# Designing a helical minibinder against a Bacteroidota four helix bundle protein

The site on this target, a four helix bundle protein from Bacteroidota, posed a problem of mixed chemistry. Exposed hydrophobic side chains lay among acidic and basic ones, so a binder had to cover nonpolar patches without stranding the charges beside them.

The target sequence was: MLNLSHKKLIAWQRAIEFLPVLYQLAEKLPNEERYNLVSQMKRAGLSVSNNLAEGSSRKSKLEKNRFFEIACSSLVEIDNCIEASLILKFLSKNDINNAETKLEEMFKLISGLIASNNK

The starting minibinder, 82 residues forming two helices joined by a loop, was: SPSDEKRRAIRELLAQLRRAARRADSIYRFYSQRIDDYRNDDGDDGDDDRRELIEYLRDLRDRSRRRARMWRRLIRRVARDN

Predicted structure:
Amino acid sequence: MLNLSHKKLIAWQRAIEFLPVLYQLAEKLPNEERYNLVSQMKRAGLSVSNNLAEGSSRKSKLEKNRFFEIACSSLVEIDNCIEASLILKFLSKNDINNAETKLEEMFKLISGLIASNNK
Amino acid sequence: SPSDEKRRAIRELLAQLRRAARRADSIYRFYSQRIDDYRNDDGDDGDDDRRELIEYLRDLRDRSRRRARMWRRLIRRVARDN
Repeated sequence: MLNLSHKKLIAWQRAIEFLPVLYQLAEKLPNEERYNLVSQMKRAGLSVSNNLAEGSSRKSKLEKNRFFEIACSSLVEIDNCIEASLILKFLSKNDINNAETKLEEMFKLISGLIASNNK
Repeated sequence: SPSDEKRRAIRELLAQLRRAARRADSIYRFYSQRIDDYRNDDGDDGDDDRRELIEYLRDLRDRSRRRARMWRRLIRRVARDN
């Protein structure tokens, strides 16, 4: 297992810790959504941590921020999937409270990384 | 009563759809501000790299606007049919 600098990022640690929460939430979706909402949620979850790691490895601040922006957009994608799941009644508000809190925290952390690179 | 249950269900659906539209509006405003921040940045990096990032963010912003329009279309349909 590589010991790279992205593992010191709090945002990356939160993104990794979020994966079991997200996967457990996706398992509550009906079987018919396995190749739709479930697939989209899981792919977007992995995309957050992968893009944080990739951006951490880049040299220029603009190049870093390109990857960090993709990580942010992946959080928005997860949020949209959850919203659709609520509207379609696949999930209840009680199912999503923990995931929503973690999404908001990650969004703030990644936005902070982006802002620090713009200075 | 069954009639009260139907009215409650419609109000809850409309509340959820309105929340979704407002969240999409918030994301639109968020990316609009981020774009402005990059346009006002006098960094040393090449203008081409900054321009490409701004174009990417504009695409994300515009997707959020289209999503808000979709939610509002559904709101109007639910309200018209009930």

All structures and binding outcomes described here were predicted computationally, and none was measured. Each mutant was made from, and compared with, the best design up to that point, called the reference.

## Aromatic and charged contacts

The first mutant had threonine in place of Tyr38, phenylalanine in place of Tyr56 and tyrosine in place of Trp71. Tyr38 had touched target Leu62 and hydrogen-bonded to target Asn65 and Glu69. Tyr56 had lain against target Glu69 and Ile70 while hydrogen-bonding to Ser73, and Trp71 had covered target Ile87. This mutant's predicted engagement with the target faded. Both new rings kept their packing, although Phe56 lacked the hydrogen bond, whereas Thr38 merely grazed target Asn118. Threonine was probably too short to replace the tyrosine.

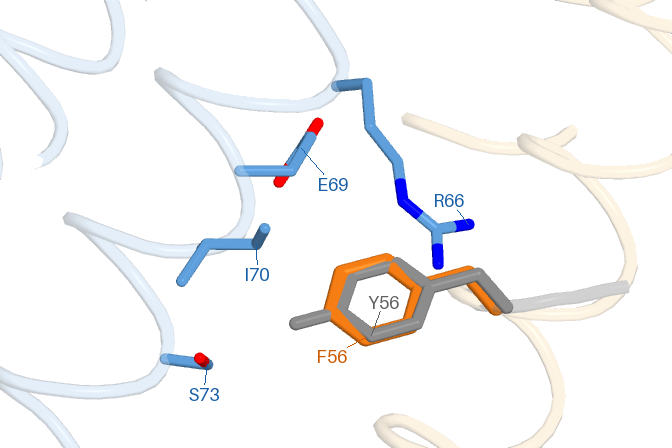
Phenylalanine (orange) in place of Tyr56 (gray), with target Arg66, Glu69, Ile70 and Ser73 (blue). Here and below, any dashes link polar atoms that lie close in one sampled model; the discussion ignores those that don't recur across predictions.

Next came lysine in place of Arg23, asparagine in place of Leu53 and tyrosine in place of Trp71. Arg23 had formed salt bridges with target Asp79 and Glu83, Leu53 had rested on target Arg66 and Glu69, and Trp71 on target Ile87. With these engineered in, the target was predicted to find the binder a tighter partner, and this became the reference. Lys23 and Tyr71 kept their predecessors' partners, Asn53 hydrogen-bonded to the backbone of target Leu62, and binder Asp49 settled against that leucine. A polar residue may have suited the charged surroundings of position 53, though no mutation was isolated.

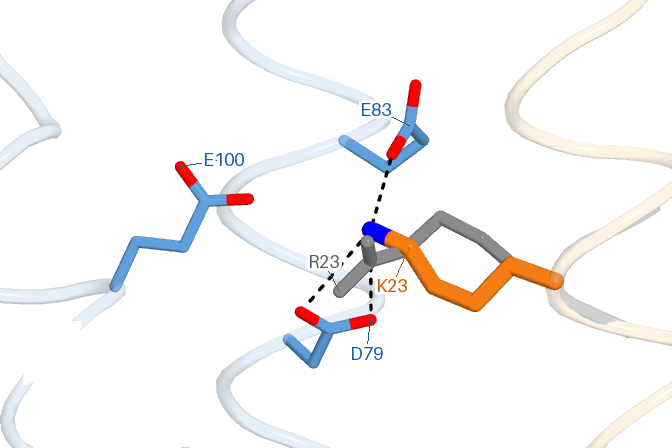
Lysine in place of Arg23, with target Asp79, Glu83 and Glu100.

The third mutant combined tyrosine in place of Phe30, threonine in place of Arg34 and tyrosine in place of Arg67. Phe30 had touched target Cys72, Phe107 and Ser111, and Arg67 target Asn80. Arg34 had bridged to target Glu69, lain against target Ile114 and hydrogen-bonded to target Ser111. With these mutations, computed binding came out far weaker than for the reference. No reliable bound arrangement emerged, so the loss of Arg34's interactions was only a plausible cause.

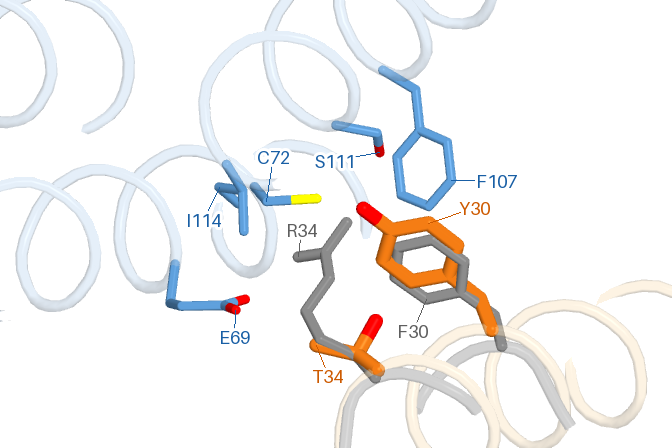
Tyrosine in place of Phe30 and threonine in place of Arg34, laid onto the reference pose, with target Glu69, Phe107 and Ile114.

The fourth had leucine in place of Gln16, which had skimmed target Glu83, Leu86 and Ile87, and phenylalanine in place of Tyr56, the hydrogen-bond partner of target Ser73. Where these mutations were made, predicted affinity climbed, and both were carried forward. Leu16 nestled against target Leu86 and Ile87, Phe56 retained its packing, and binder Lys23 gained a salt bridge to target Glu100. Better coverage of the nonpolar patch seemed the likeliest explanation.

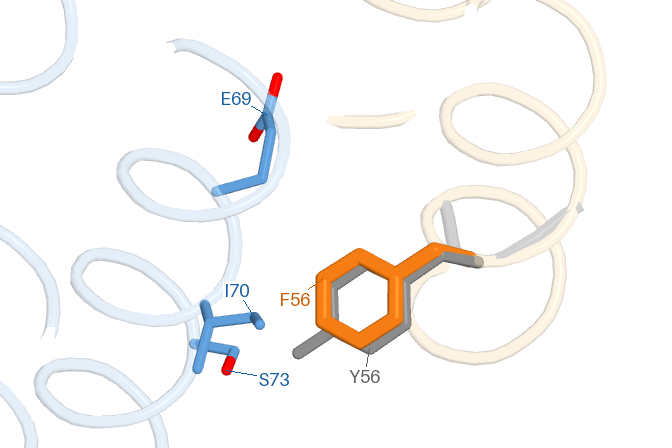
Phenylalanine in place of Tyr56, with target Glu69, Ile70 and Ser73.

## The helical faces and their margins

The fifth mutant carried arginine in place of Leu16, phenylalanine in place of Ile27 and isoleucine in place of Arg34. Their respective target partners had included Leu86, Val76 and Glu69. These mutations seemed to leave modelled affinity far lower. The binder could not be placed with confidence; putting charge on a nonpolar patch while removing a salt bridge could have been responsible.

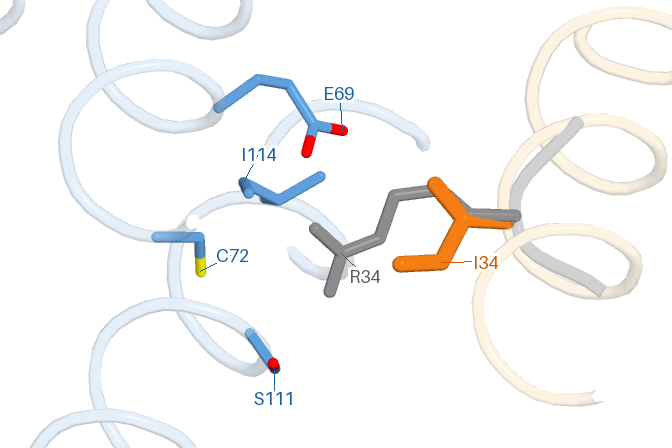
Isoleucine in place of Arg34, laid onto the reference pose, with target Glu69, Ser111 and Ile114.

Asparagine in place of Arg19 was then paired with lysine in place of Leu57. Arg19 had bridged target Glu83 and Glu100, and Leu57 had leaned on target Glu69. The mutant's predicted engagement faded sharply. Its docking was uncertain, but a short, neutral amide presumably could not replace arginine between the carboxylates, and the leucine's packing may also have mattered.

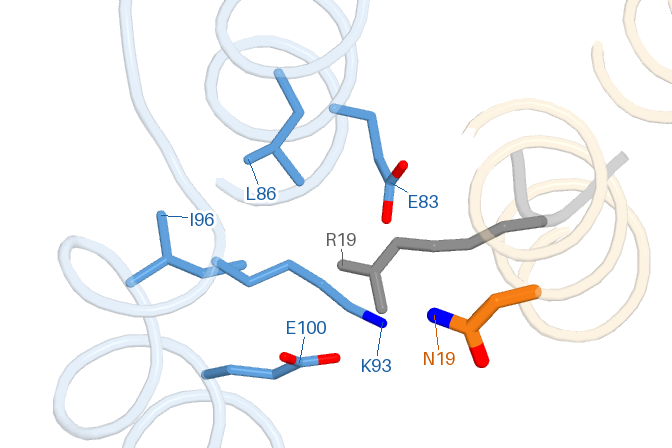
Asparagine in place of Arg19, with target Glu83, Lys93 and Glu100.

Glutamate in place of Ala9 and isoleucine in place of Asp44 altered positions without lasting target contacts. With these built in, the target was expected to find the binder an unchanged partner, and the reference stood. Glu9 only brushed target Lys89 and Ile44 stayed clear, suggesting that both were peripheral.

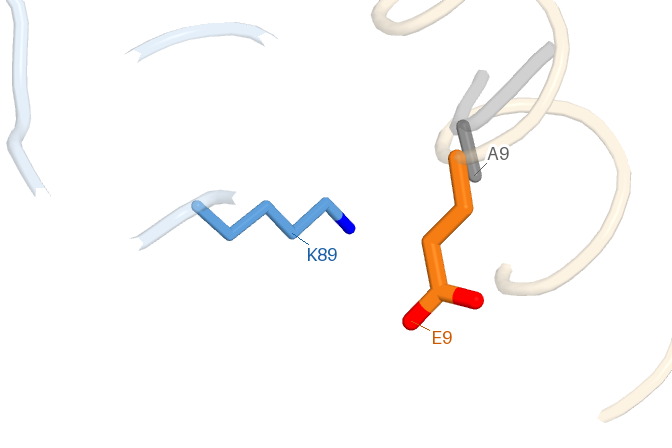
Glutamate in place of Ala9, with target Lys89.

The eighth mutant had phenylalanine in place of Tyr31, glutamate in place of Asp48 and valine in place of Leu60. Tyr31 had grazed target Cys72, Ser73 and Val76, Asp48 had lacked a partner, and Leu60 had rested on target Ser73. With these mutations, predicted binding came out stronger, giving a new reference. Phe31 packed against target Val76 and Phe107, Glu48 stayed free, and Val60 eased away from target Ser73 as binder Phe56 closed on it. Removing the hydroxyl may have seated ring 31 better, although the three effects were not separated.

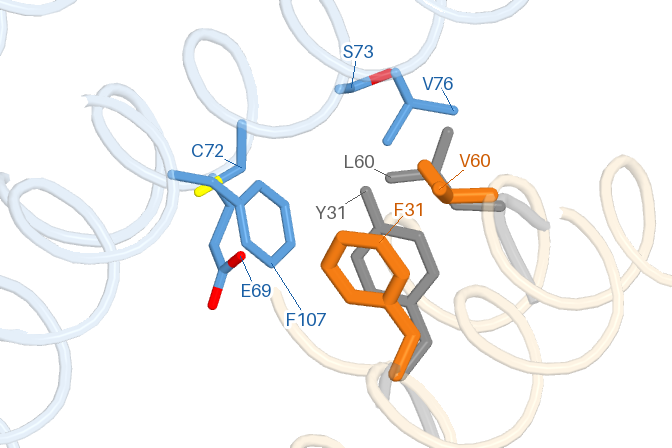
Phenylalanine in place of Tyr31 and valine in place of Leu60, with target Ser73, Val76 and Phe107.

The ninth combined glutamate in place of Ala9, alanine in place of Ile27 and aspartate in place of Gly43. Only Ile27 had touched the target, at Val76. Where these were made, predicted affinity was preserved, and none was adopted. The new residues made no stable contacts, but binder Asp49 bridged to target Arg66 and binder Val60 met target Ser73. Ile27's packing was apparently dispensable or compensated.

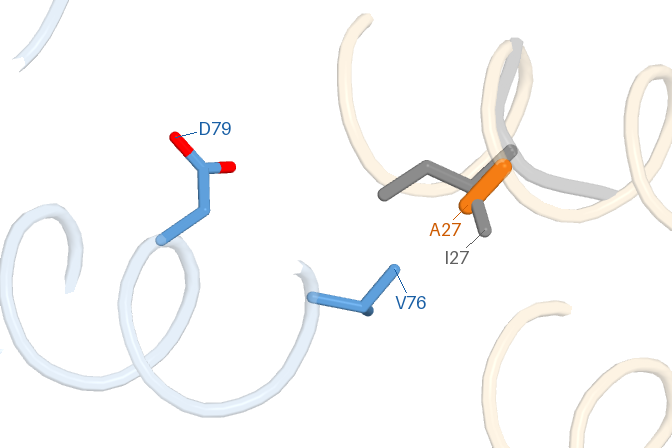
Alanine in place of Ile27, with target Val76 and Asp79.

## The acidic cluster and neighbouring nonpolar patches

The tenth mutant had histidine in place of both Lys23 and Arg63, and tyrosine in place of Asp49. Lys23 had paired with target Asp79, Glu83 and Glu100, Arg63 had skimmed target Ser73, and Asp49 had touched target Leu62. The mutations appeared to leave computed affinity lower. His23 offered only a hydrogen bond to target Asp79, His63 had no steady partner, and Tyr49 covered target Leu62 and Glu63. Histidine, shorter and mostly neutral, probably served the acidic cluster poorly.

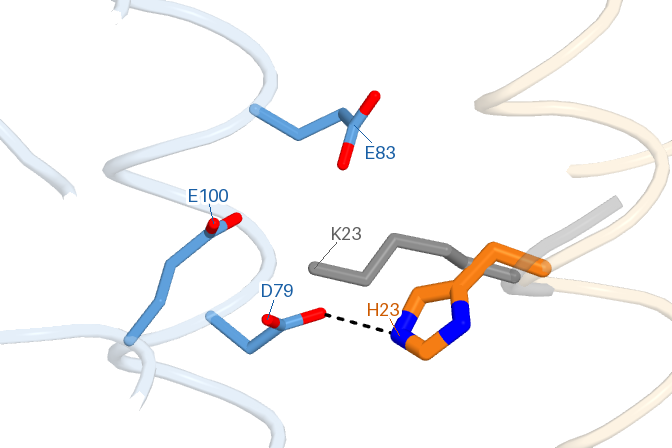
Histidine in place of Lys23, with target Asp79, Glu83 and Glu100.

Phenylalanine in place of Leu16, methionine in place of Ala20 and threonine in place of Arg34 followed. The old residues' target partners had included Leu86, Glu83 and Glu69, respectively. This mutant's modelled engagement fell steeply. Without a dependable complex, crowding at positions 16 and 20 could not be distinguished from loss of the arginine as the cause.

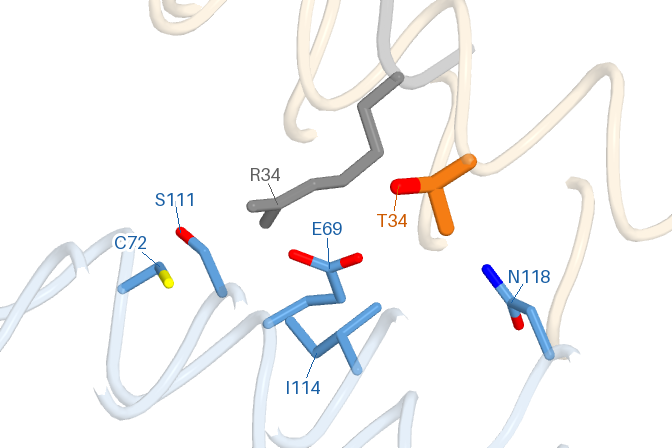
Threonine in place of Arg34, with target Glu69, Ser111 and Ile114.

The twelfth mutant carried valine in place of Ile27, asparagine in place of Phe30 and tyrosine in place of Phe31. Ile27 had touched target Val76, Phe30 target Phe107, and Phe31 both. With these introduced, the target was predicted to find an equivalent partner, so the reference remained. The replacements kept those contacts, while binder Arg34 lost its packing but retained its salt bridge. The patch seemed tolerant, and tyrosine's fit here cautioned against crediting the earlier gain to hydroxyl removal alone.

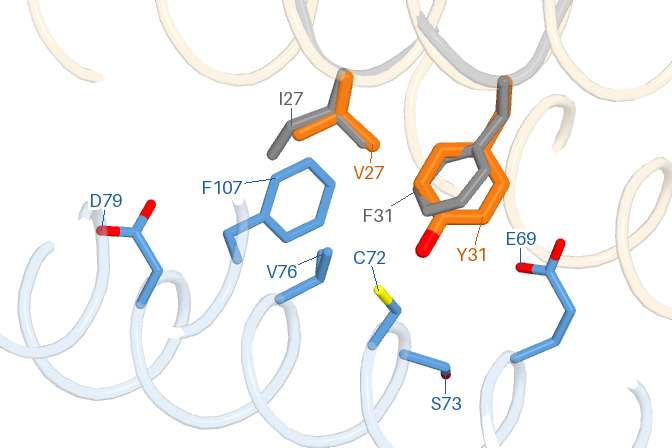
Tyrosine in place of Phe31 and valine in place of Ile27, with target Val76 and Phe107.

## The loop and the rim near target Leu62

The thirteenth mutant had glutamate in place of Ala9, aspartate in place of Gly43 and glycine in place of Asp49. Only Asp49 had contacted the target, at Leu62. With these mutations, predicted binding came out about equal to that of the reference, which was kept. Gly49 brushed target Leu62, Glu9 brushed target Lys89, and Asp43 stayed free, implying that Asp49's packing contributed little.

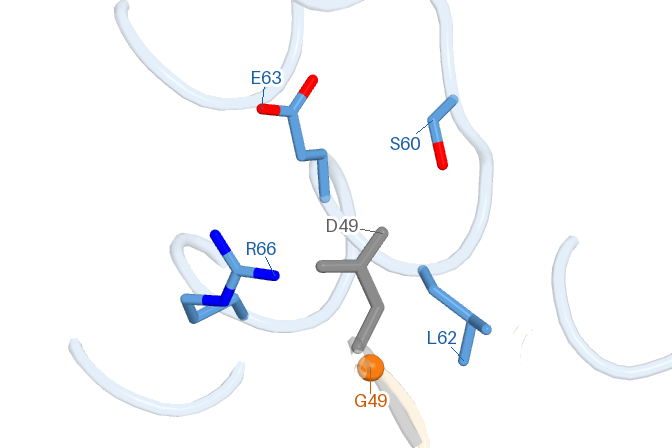
Glycine in place of Asp49, with target Leu62, Glu63 and Arg66.

Glycine in place of Asp49, the neighbour of target Leu62, recurred with asparagine in place of Ala24 and alanine in place of Arg51, both previously unengaged. Where these were made, computed affinity held, and the reference stayed. Asn24 and Gly49 scarcely reached target Asn80 and Leu62, respectively, and Ala51 had no partner, consistent with marginal roles.

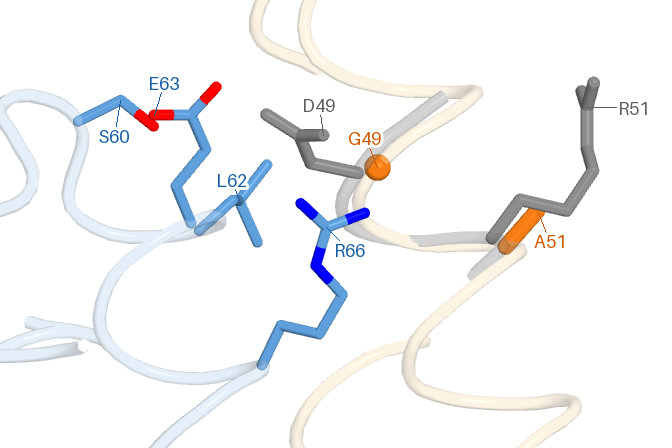
Glycine in place of Asp49 and alanine in place of Arg51, with target Leu62, Glu63 and Arg66.

Glutamate in place of Ala9, aspartate in place of Gly46 and alanine in place of Glu55 replaced residues lacking persistent target contacts. They seemed to leave predicted affinity where it was and were not retained. Only Glu9 approached the target, grazing Lys89, so the altered charges probably remained in solvent.

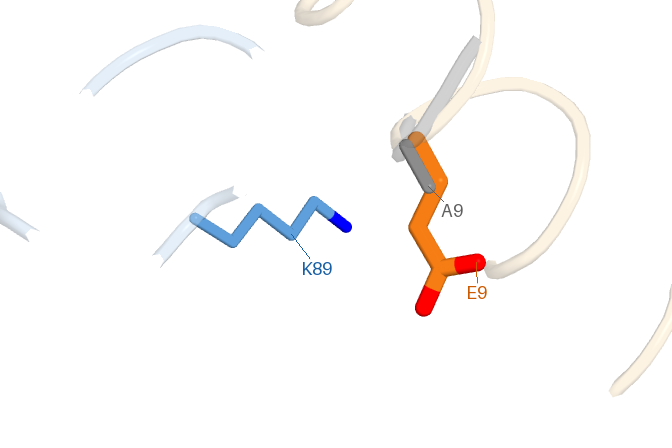
Glutamate in place of Ala9, with target Lys89.

## Around target Glu69 and along the first helix

The sixteenth mutant had isoleucine in place of Leu16, glutamine in place of Asn53 and methionine in place of Leu57. Leu16 had covered target Leu86 and Ile87, Asn53 had engaged target Arg66 and the Leu62 backbone, and Leu57 had touched target Glu69. The mutant's predicted engagement faded greatly. No trustworthy pose was available to explain this, although such conservative mutations hinted at a strict requirement for shape or length at one or more positions.

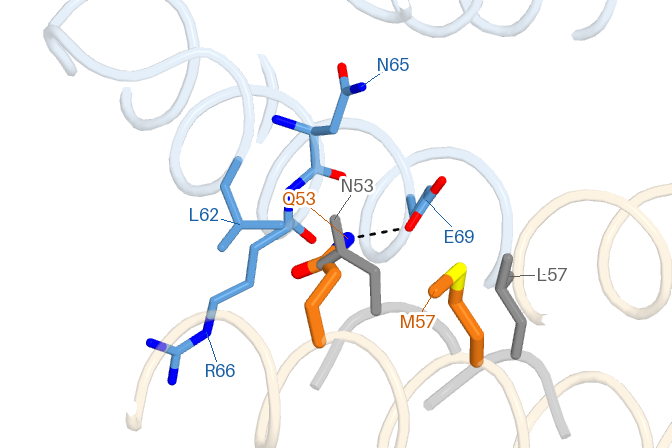
Glutamine in place of Asn53 and methionine in place of Leu57, with target Leu62, Arg66 and Glu69.

The seventeenth had asparagine in place of Arg34, and glutamine in place of both Asp41 and Glu52. Arg34 had bridged to target Glu69 and Glu52 to target Arg66, while Asp41 had skimmed target Asn118. With these engineered in, the target was expected to find a looser partner. Each amide hydrogen-bonded to its predecessor's partner, but position 34 lost target Ser111 and Ile114, and binder Phe31 lost target Phe107. Neutral hydrogen bonds apparently substituted poorly for charge pairs, despite a new bridge from binder Asp49 to target Arg66.

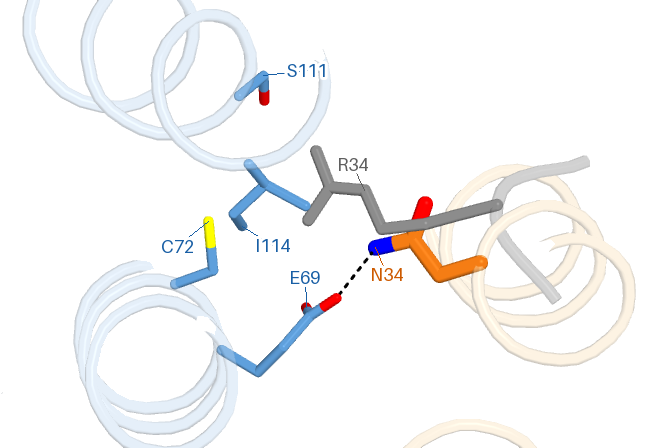
Asparagine in place of Arg34, with target Glu69, Ser111 and Ile114.

Alanine in place of Ile27, which had touched target Val76, was combined with valine in place of Ile75, which had lain outside the interface. With this pair, modelled binding came out level, leaving the reference unchanged. Neither new residue held a target contact, again suggesting that Ile27 was dispensable.

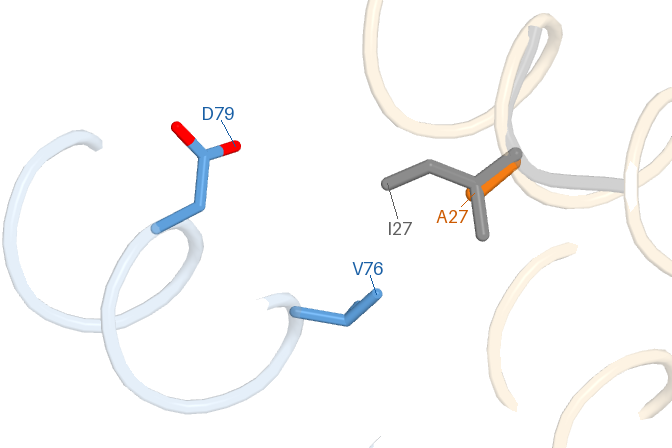
Alanine in place of Ile27, with target Val76 and Asp79.

The nineteenth mutant carried lysine in place of Arg19, glutamate in place of Phe30 and glutamine in place of Arg34. Arg19 had bridged target Glu83 and Glu100, Phe30 had met target Phe107, and Arg34 had paired with target Glu69. Where these were made, predicted affinity dropped steeply. The complex was poorly defined, but adding a carboxylate and removing a cation plausibly disfavoured this acidic surface.

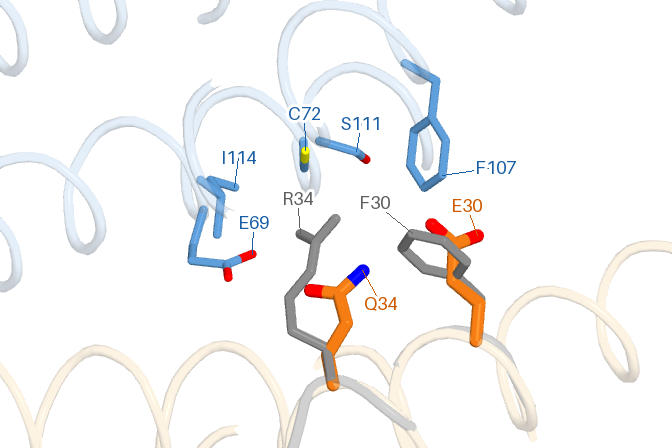
Glutamine in place of Arg34 and glutamate in place of Phe30, laid onto the reference pose, with target Glu69, Phe107 and Ile114.

## The interface as a whole

The eighth mutant was the best overall, with a confidently modelled interface and far stronger predicted binding than the start. It had accumulated Leu16, Lys23, Phe31, Glu48, Asn53, Phe56, Val60 and Tyr71.

Its sequence was: SPSDEKRRAIRELLALLRRAARKADSIYRFFSQRIDDYRNDDGDDGDEDRRENIEFLRDVRDRSRRRARMYRRLIRRVARDN

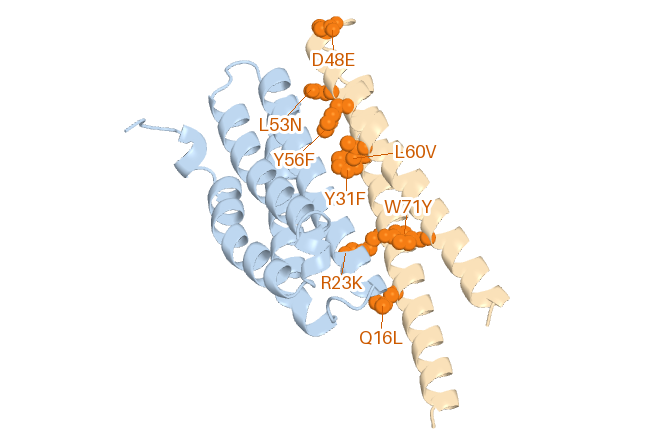
The final complex, with the target pale blue, the binder pale orange and side chains differing from the start as orange spheres.

The predictions favored long, positively charged binder side chains opposite the target's acids: Arg19 and Lys23 at the cluster of target Asp79, Glu83 and Glu100, and Arg34 at target Glu69. They also favored nonpolar cover from Leu16 on target Leu86 and Ile87, an aromatic ring at position 31 on target Val76 and Phe107, and Phe56 and Leu57 around target Glu69. Near target Leu62, the preferred designs kept the hydrogen-bonding Tyr38 and Asn53.

Smaller residues at binder position 27, asparagine at 30 and several loop and rim mutations were tolerated. The predictions argued against removing the charge at 19, 23 or 34, shortening Tyr38, or reshaping Leu16, Asn53 and Leu57. Because mutations always came in groups, these assignments remained inferences, the most consistent being that every mutant lacking Arg34 was predicted to bind more weakly.